Residue replacements in a two-helix face of a minibinder against a methyltransferase domain

The target is a methyltransferase type 11 domain-containing protein from Actinomycetota; the sequence below may be one domain of it. Proteins of this family typically transfer methyl groups from S-adenosylmethionine. The binder is a 90-residue minibinder. Every structure and every binding outcome described here was computed by a model, and none was measured in a laboratory.

Target sequence: MVMIDIGGGTIPAAGCINLDPHHGQGEWRRKIQDGIPMPDNSVVAVRASHVMEHVPSGDERLFVMNEVYRVLISGGTFEIIVPCVGANGKLIEGWWAYADPTHVSFWYYPESWLYFCDGPFKPNADYGMKIWSALRDEDMELRMGWEARVVLRKP

Starting binder sequence: SEKEAQLRRELDEAFDRAKEKIAKIALRYDDEIDREAEEIKKKVKDPVEQARLAGEVYLRLKPIAVKKFRKEYAKFMKEKKEIIERVRRQ

Backbone model:
């Protein structure tokens, strides 16, 4: 069973192939924006911990979401762990996202994920966007400091 | 490993201390923004002008708060580096 840790750094998740521009081996030494060197429907799980806030929103984020979708088997998962921002404008609901000057994009909890998922807010325009399964409450966790852990599932 | 578990524990503790400090700053500035917005409601009757002035409070105070977040976060990142170096030398 193939599992991938995107940006796993020096200590990648156990049992994962480390896709990392500095610490990956061979063709795995690359940025996620360069794609995943796996065939379609060949990976059971992908994890990105503190990576997606360094991927610019818009086309690059869409590419990464679609690339992870491409390599996952049906029922495969994409676990995203990222500092996030609340919609209410409260500083307590986003301090970490604001505090790190290297963050190039923001994830708004939970709307930034809902846009990619089946449900009432799924995009209906044909941008070539892949639609993930509807989010389940048990796959979503909002931690102190407004760090989100969200697991997306490929239908 | 034992060394990896020690490292995780010490980093988690350092981050928890940083989170507590930053949360207090965030709450203080959220409270000040709310307080100034309430004073605007007492003084200004036009709802369009109320909204404009409240927006100005937010735009003034948010960068100040974020600068304080970044200062505390930088202290944590320095402490994180020191913890990693110490534990790896053991």

The site on the target was a short helical stretch with loops at its edges. The helical part offered L91, I92, W95, W96, Y98 and A99, a largely greasy and aromatic surface. The loops added G89, K90, D100 and P101, bringing some charge and exposed backbone.

The starting binder met this site with two helices. From helix 1, F15 packed on W96, K19 and I22 on W95, A26 on L91 and I92, and L27 on I92. D30 hydrogen-bonded to the backbone of L91 and I92, and D34 formed a salt bridge with K90. From helix 2, K62 lay against L91 and Y98, V66 against Y98, F69 against W95 and A99, and Y73 against W96, A99 and D100. R70 hydrogen-bonded to the backbone of Y98 and packed on A99 and P101.

Each candidate below was built on the baseline, meaning the best design up to that point. The starting binder was the first baseline.

1. The first candidate was D12E + K19R. Binder D12 had no steady contact with the target, while binder K19 packed on target W95. Entry: D12E + K19R, binder against the target, a predicted improvement on the baseline. R19 still packed on W95, and elsewhere F69 gained contact with Y98. Arginine keeps lysine's positive charge but carries it on a broader, flatter group, which may suit a tryptophan. The two replacements were not separated, so the credit stays shared. This candidate became the baseline.

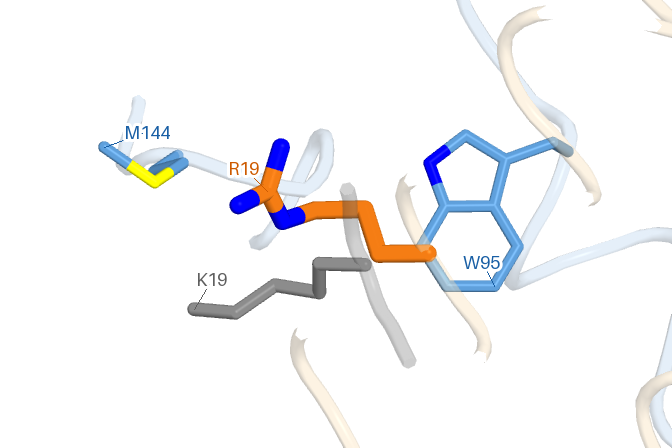
K19R in the binder near target residues W95 and M144, with the old side chain in gray, the new one in orange and the target's residues in blue. In every panel, a dashed line is a polar contact in that particular model; a bond that most other predictions lack is treated as absent in the text.

2. The next candidate was R70L alone. In the baseline, binder R70 hydrogen-bonded to the backbone of target Y98 and packed on A99 and P101. The predicted effect of R70L on binding was strongly negative. The model could not place this complex reliably, so there were no new contacts to read. Leucine is greasy and cannot form hydrogen bonds through its side chain, so the loss of the link to Y98 is a likely cause. The baseline stayed as it was.

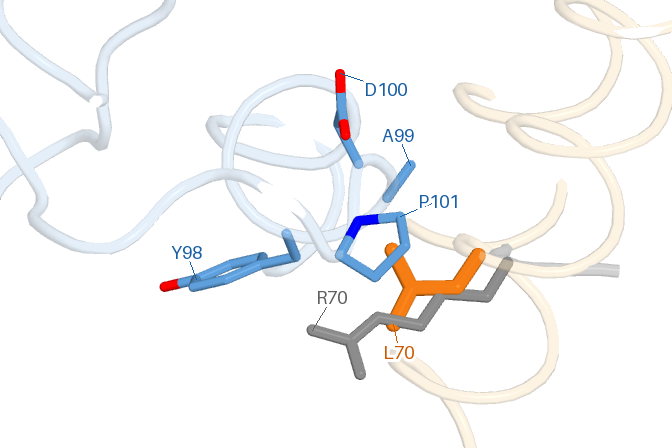
R70L laid onto the earlier design's pose, with target residues Y98, A99, D100 and P101.

3. This candidate joined F15I + D30M + Y58W + R70H. Binder F15 packed on target W95 and W96, D30 hydrogen-bonded to the backbone of L91 and I92 while touching K90 and L91, Y58 hydrogen-bonded to the backbone of G89, and R70 held Y98 as before. Basically, the set pushed predicted binding a long way downward. No trustworthy pose emerged. The set removed an aromatic ring at 15 and an acidic group at 30, either of which could have hurt, but the candidate cannot say which replacement mattered most. The baseline was kept.

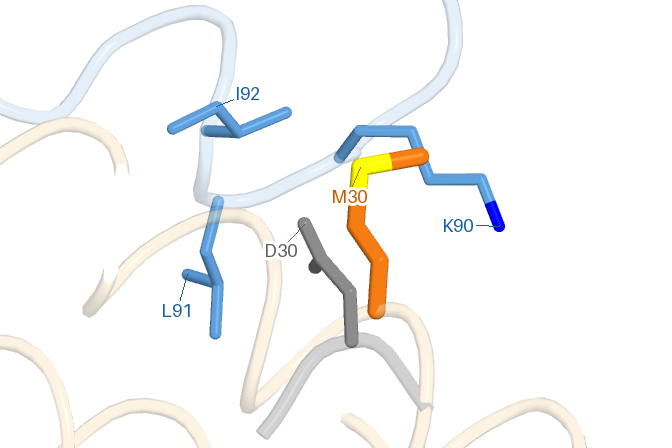
D30M laid onto the earlier design's pose, with target residues K90, L91 and I92.

4. Here the replacements were F15Y + A26F + D34N + R70G. Binder F15 sat on target W95 and W96, A26 on L91 and I92, D34 paired with K90, and R70 served Y98, A99 and P101. When this set was modeled, the complex with the target was severely destabilized. Its placement was too uncertain to give contacts. Phenylalanine is far bulkier than alanine, and asparagine and glycine both lack the charges they replaced, so several causes are plausible and none was isolated. The baseline did not change.

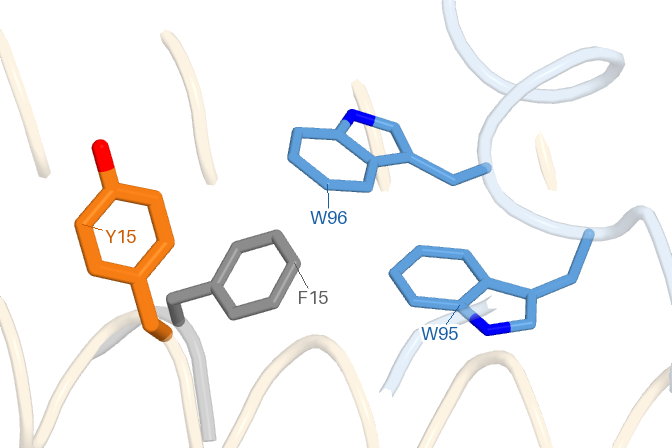
F15Y laid onto the earlier design's pose, with target residues W95 and W96.

5. This candidate paired A26I + K62E. Binder A26 packed on target L91 and I92, and binder K62 on L91 and Y98. Annotation: A26I + K62E, probably a much worse binder. I26 kept its contacts, and E62 even gained hydrogen bonds to Y98 and Y108. Elsewhere, though, F15 lost W96, R70 lost A99, and the hydrogen bond from Y58 moved from the backbone of G89 to that of G86. The added bulk at 26 or the reversed charge at 62 may have shifted the binder, and the test does not tell them apart. The baseline remained in place.

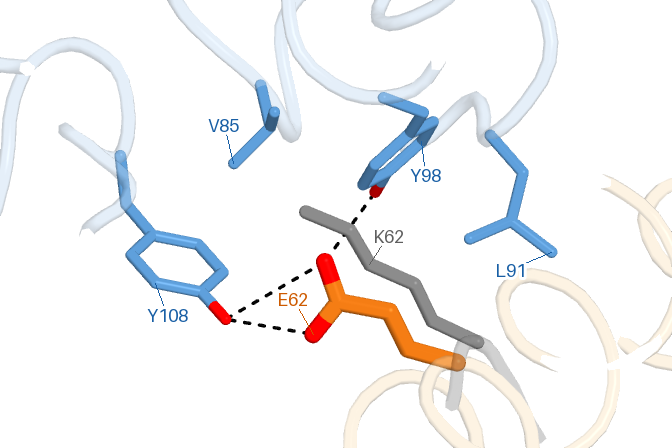
K62E, with the old binder laid onto the new pose, near target residues V85, L91, Y98 and Y108.

6. The next candidate was D34G alone. Binder D34 formed a salt bridge with target K90. Probably, D34G left the binder holding the target far less tightly. G34 made no steady contact, F15 exchanged W95 for W146, F69 lost Y98, and the hydrogen bond from Y73 moved from W96 to D100. Glycine is flexible and tends to weaken helices, which might explain why the disturbance spread beyond K90. The baseline was retained.

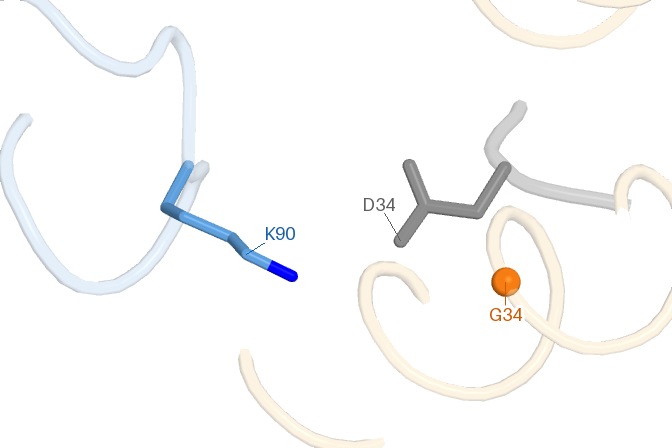
D34G in the binder near target residue K90.

7. This candidate was Y73W alone. Binder Y73 packed on target W96, A99 and D100 and also hydrogen-bonded to W96. Entry: Y73W, binder against the target, a predicted improvement on the baseline. W73 kept all the packing but gave up the hydrogen bond. Tryptophan has a larger aromatic surface than tyrosine, and that may have more than repaid the lost bond. Y73W was carried forward in the new baseline.

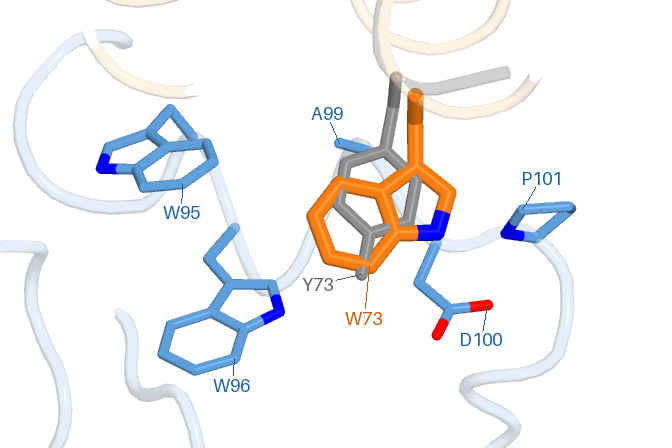
Y73W in the binder near target residues W95, W96, A99, D100 and P101.

8. This candidate combined E4V + Y29F + V66Y + W73K. Binder E4 and Y29 only grazed the target, at I11 and L91 respectively. V66 packed on Y98, and W73 on W96, A99 and D100. The predicted effect of the set on binding was strongly negative. The model found no dependable pose. Lysine at 73 gives up the aromatic surface, a reasonable suspect, though the larger tyrosine at 66 could also have contributed. The baseline was left alone.

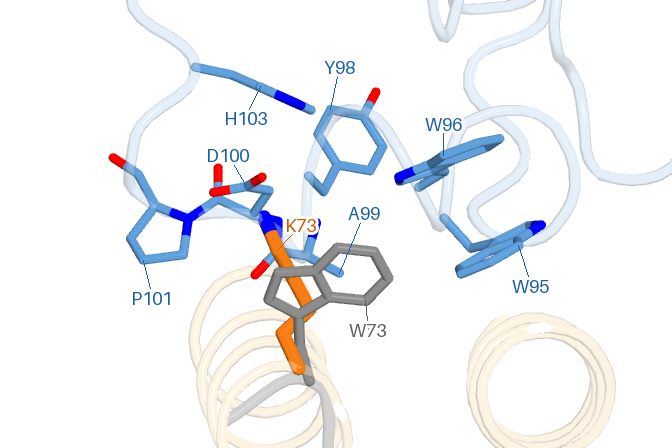
W73K laid onto the earlier design's pose, with target residues W95, W96, Y98, A99, D100, P101 and H103.

9. Next came Y58W alone. Binder Y58 hydrogen-bonded to the backbone of target G89 and packed against the same residue. Basically, Y58W pushed predicted binding nowhere. W58 kept the hydrogen bond but lost the steady packing. Both side chains are aromatic and able to hydrogen-bond, which may be why the exchange cost so little. With no clear gain, it was not carried forward.

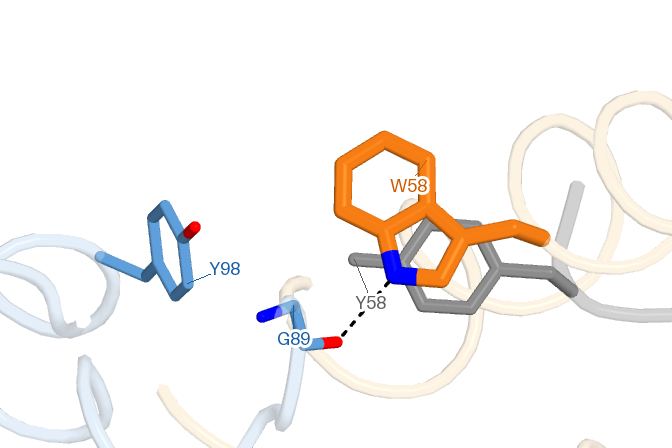
Y58W in the binder near target residues G89 and Y98.

10. This candidate was D34Y alone, at the position whose aspartate formed a salt bridge with target K90. When D34Y was modeled, the complex with the target was essentially unaffected. Y34 made no steady contact, so the salt bridge was gone without a visible penalty. Together with D34G, this suggests that the lost charge pair alone was not decisive and that glycine brought a problem of its own. The baseline kept D34.

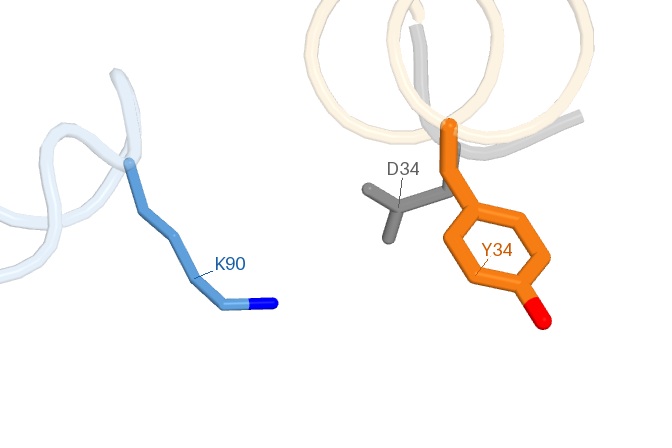
D34Y in the binder near target residue K90.

11. The replacement here was R19L alone. Binder R19 packed on target W95. Annotation: R19L, probably a worse binder. L19 still packed on W95, so the contact survived while the predicted binding fell. Leucine has neither the positive charge nor the flat polar group of arginine, and that difference may matter beside a tryptophan. The baseline kept R19.

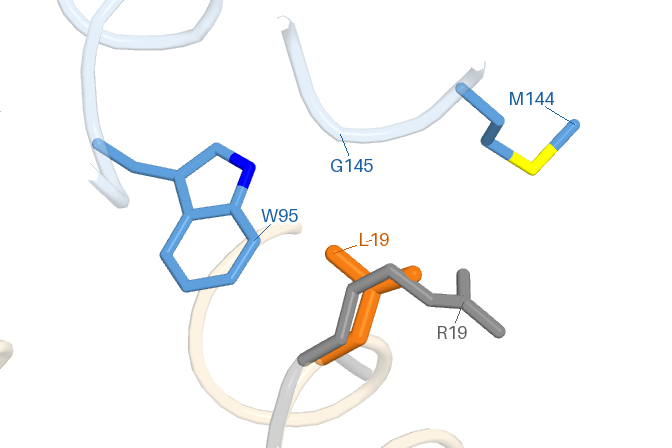
R19L in the binder near target residues W95, M144 and G145.

12. This candidate grouped A54E + Y58W + P63K + R89K. Binder A54, P63 and R89 had no steady contact with the target, while Y58 hydrogen-bonded to the backbone of G89 and packed on it. Probably, the set left the binder holding the target more tightly. W58 kept its hydrogen bond, the other three new residues still touched nothing steadily, and I33 gained packing on L91. Y58W alone had been neutral, so it does not account for the gain by itself, and the contacts do not clearly show what does. All four replacements entered the new baseline.

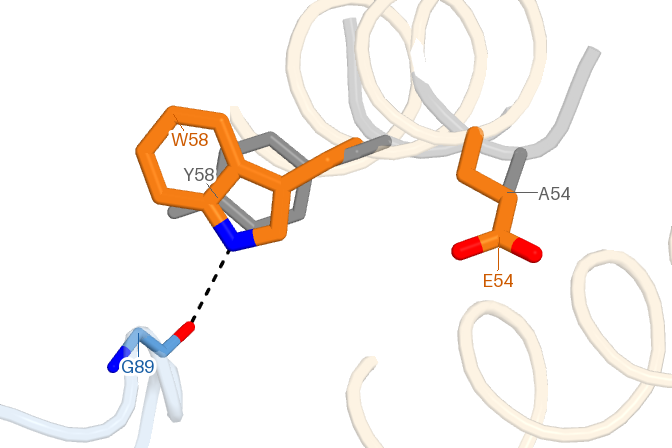
Y58W and A54E in the binder near target residue G89.

13. Next came F15I + L27A + K62P + V66Q. Binder F15 packed on target W95 and W96, L27 on I92, K62 on L91 and Y98, and V66 on Y98. Entry: F15I + L27A + K62P + V66Q, binder against the target, a large predicted regression from the baseline. No reliable pose was available. Proline disrupts helices, and K62 lies within one, so K62P is a plausible contributor among losses that were not separated. The baseline held.

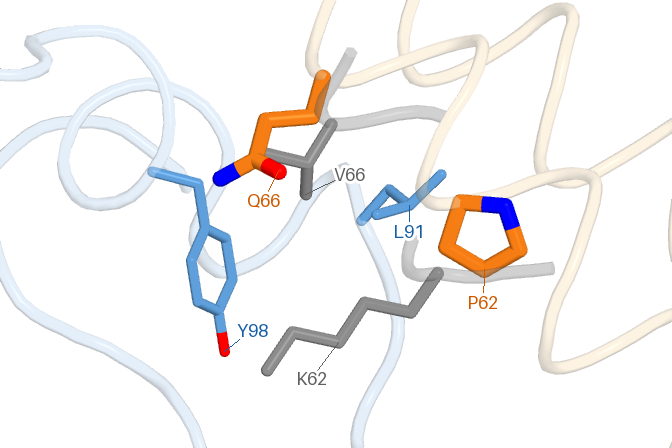
K62P and V66Q in the binder near target residues L91 and Y98.

14. This candidate was F15K + A26G + D34E + R70K. Binder F15 covered target W95 and W96, A26 touched L91 and I92, D34 paired with K90, and R70 hydrogen-bonded to the backbone of Y98. The predicted effect of the set on binding was strongly negative. Its pose was too unsure to interpret. Putting a charged lysine where a greasy ring had met two tryptophans probably did not help, but the other three replacements may share the blame. The baseline was unchanged.

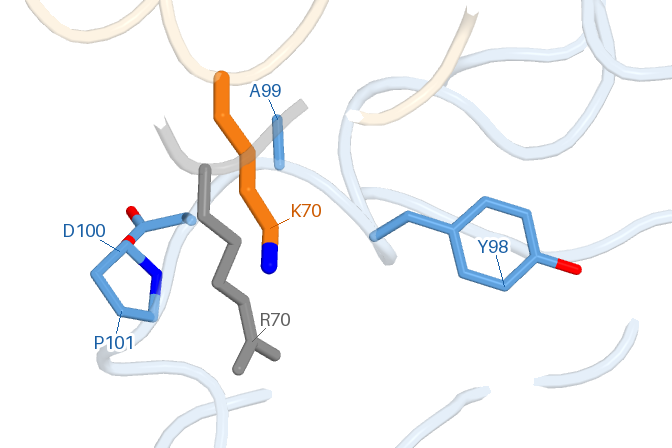
R70K in the binder near target residues Y98, A99, D100 and P101.

15. Here the set was R19E + I22T + L27R + D34E. Binder R19 and I22 packed on target W95, L27 on I92, and D34 paired with K90. Basically, the set pushed predicted binding sharply downward. E19 packed on W95 and M144 and hydrogen-bonded to the backbone of G145, and T22 stayed on W95. R27 lost I92, E34 only brushed K90, and I33 lost L91, although F69 gained it. Swapping greasy leucine for charged arginine probably weakened the contact with I92, but its share of the loss is unknown. The baseline stood.

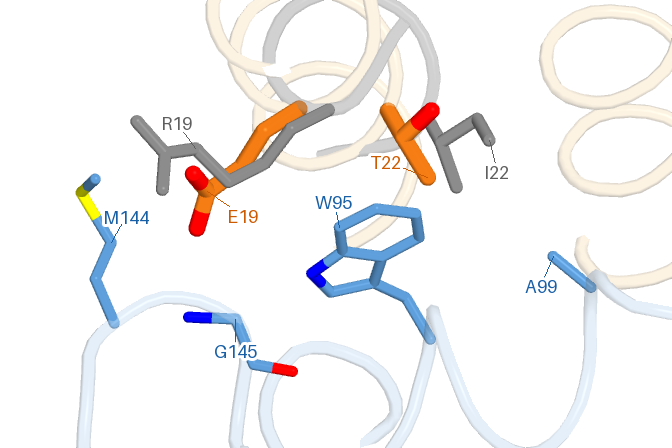
R19E and I22T in the binder near target residues W95, A99, M144 and G145.

16. This candidate was F15W + R19K. Binder F15 packed on target W95 and W96, and R19 on W95. When the pair was modeled, the complex with the target was destabilized. W15 and K19 kept those same contacts, while I33 lost L91. The bulkier ring at 15 may have fitted less easily, or lysine may have replaced arginine poorly; the pair cannot settle it. The baseline was not replaced.

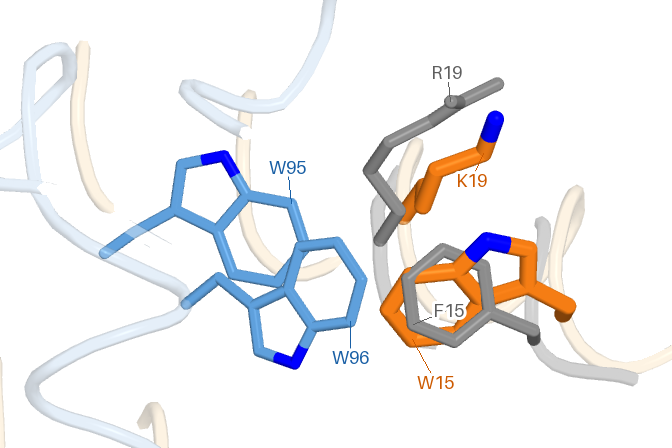
F15W and R19K in the binder near target residues W95 and W96.

17. The next candidate was R19H alone, again where binder R19 packed on target W95. Annotation: R19H, probably a worse binder. H19 packed on W95 and also reached M144, and W73 gained W95, but I33 lost L91. Histidine is shorter than arginine and usually uncharged at neutral pH, which may outweigh the added contacts. R19 remained in the baseline.

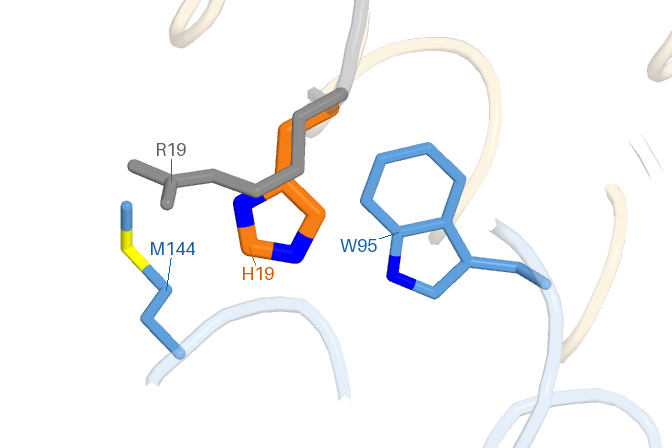
R19H in the binder near target residues W95 and M144.

18. This candidate joined F15S + I22M + L27Y + K62V. Binder F15 packed on target W95 and W96, I22 on W95, L27 on I92, and K62 on L91 and Y98. Probably, the set left the binder holding the target far less tightly. The model gave no firm placement. Serine is small and polar, so F15S would remove most of the greasy surface facing the two tryptophans, though the other replacements could matter as well. The baseline was kept.

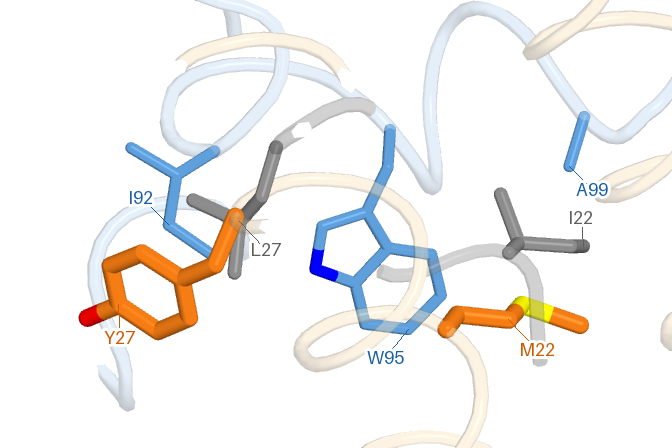
I22M and L27Y in the binder near target residues I92, W95 and A99.

The overall best design was therefore the candidate from paragraph 12, which carried D12E + K19R + A54E + Y58W + P63K + Y73W + R89K relative to the start. It was predicted to bind far better than the starting binder, and its modeled interface was confident.

Final binder sequence: SEKEAQLRRELEEAFDRAREKIAKIALRYDDEIDREAEEIKKKVKDPVEQARLEGEVWLRLKKIAVKKFRKEWAKFMKEKKEIIERVRKQ

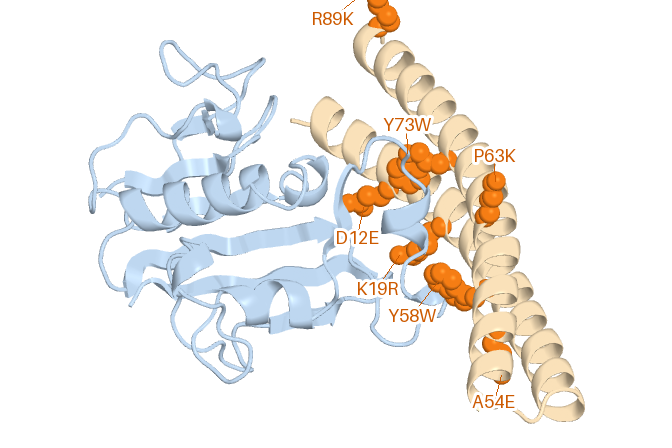
The whole final complex, with the target in pale blue, the binder in pale orange and the side chains that differ from the start as orange spheres.

What this target wants from a binder, as far as the predictions go, is a greasy and aromatic face with a few well-placed polar groups. The clearest lessons come from positions changed alone. At 73, the predictions favored tryptophan over tyrosine against W96, A99 and D100. At 19, they favored arginine on W95: leucine and histidine were each worse alone, even though both kept that contact. At 70, they favored arginine, whose side chain reached the backbone of Y98; leucine alone was far worse, and histidine, glycine and lysine appeared only in failing groups.

Position 34 calls for more care. Its aspartate paired with K90, yet tyrosine did about as well without that pair, while glycine was far worse. The predictions favor avoiding glycine there more firmly than they favor any one side chain. At 58, tyrosine and tryptophan looked interchangeable, both keeping a hydrogen bond to the backbone of G89.

Other positions were tested only in company, so their lessons are tentative. Phenylalanine at 15 covered W95 and W96, and every set that changed it was predicted to be worse. Small alanine at 26 and greasy residues at 22, 27 and 66 are sensible to keep, as are D30, with its bonds to the backbone of L91 and I92, and K62 beside L91 and Y98. Finally, extra contacts were no guarantee: R19H and K62E both came with new ones in candidates that were predicted to bind less well. The predictions favor preserving the whole arrangement over adding a single new touch.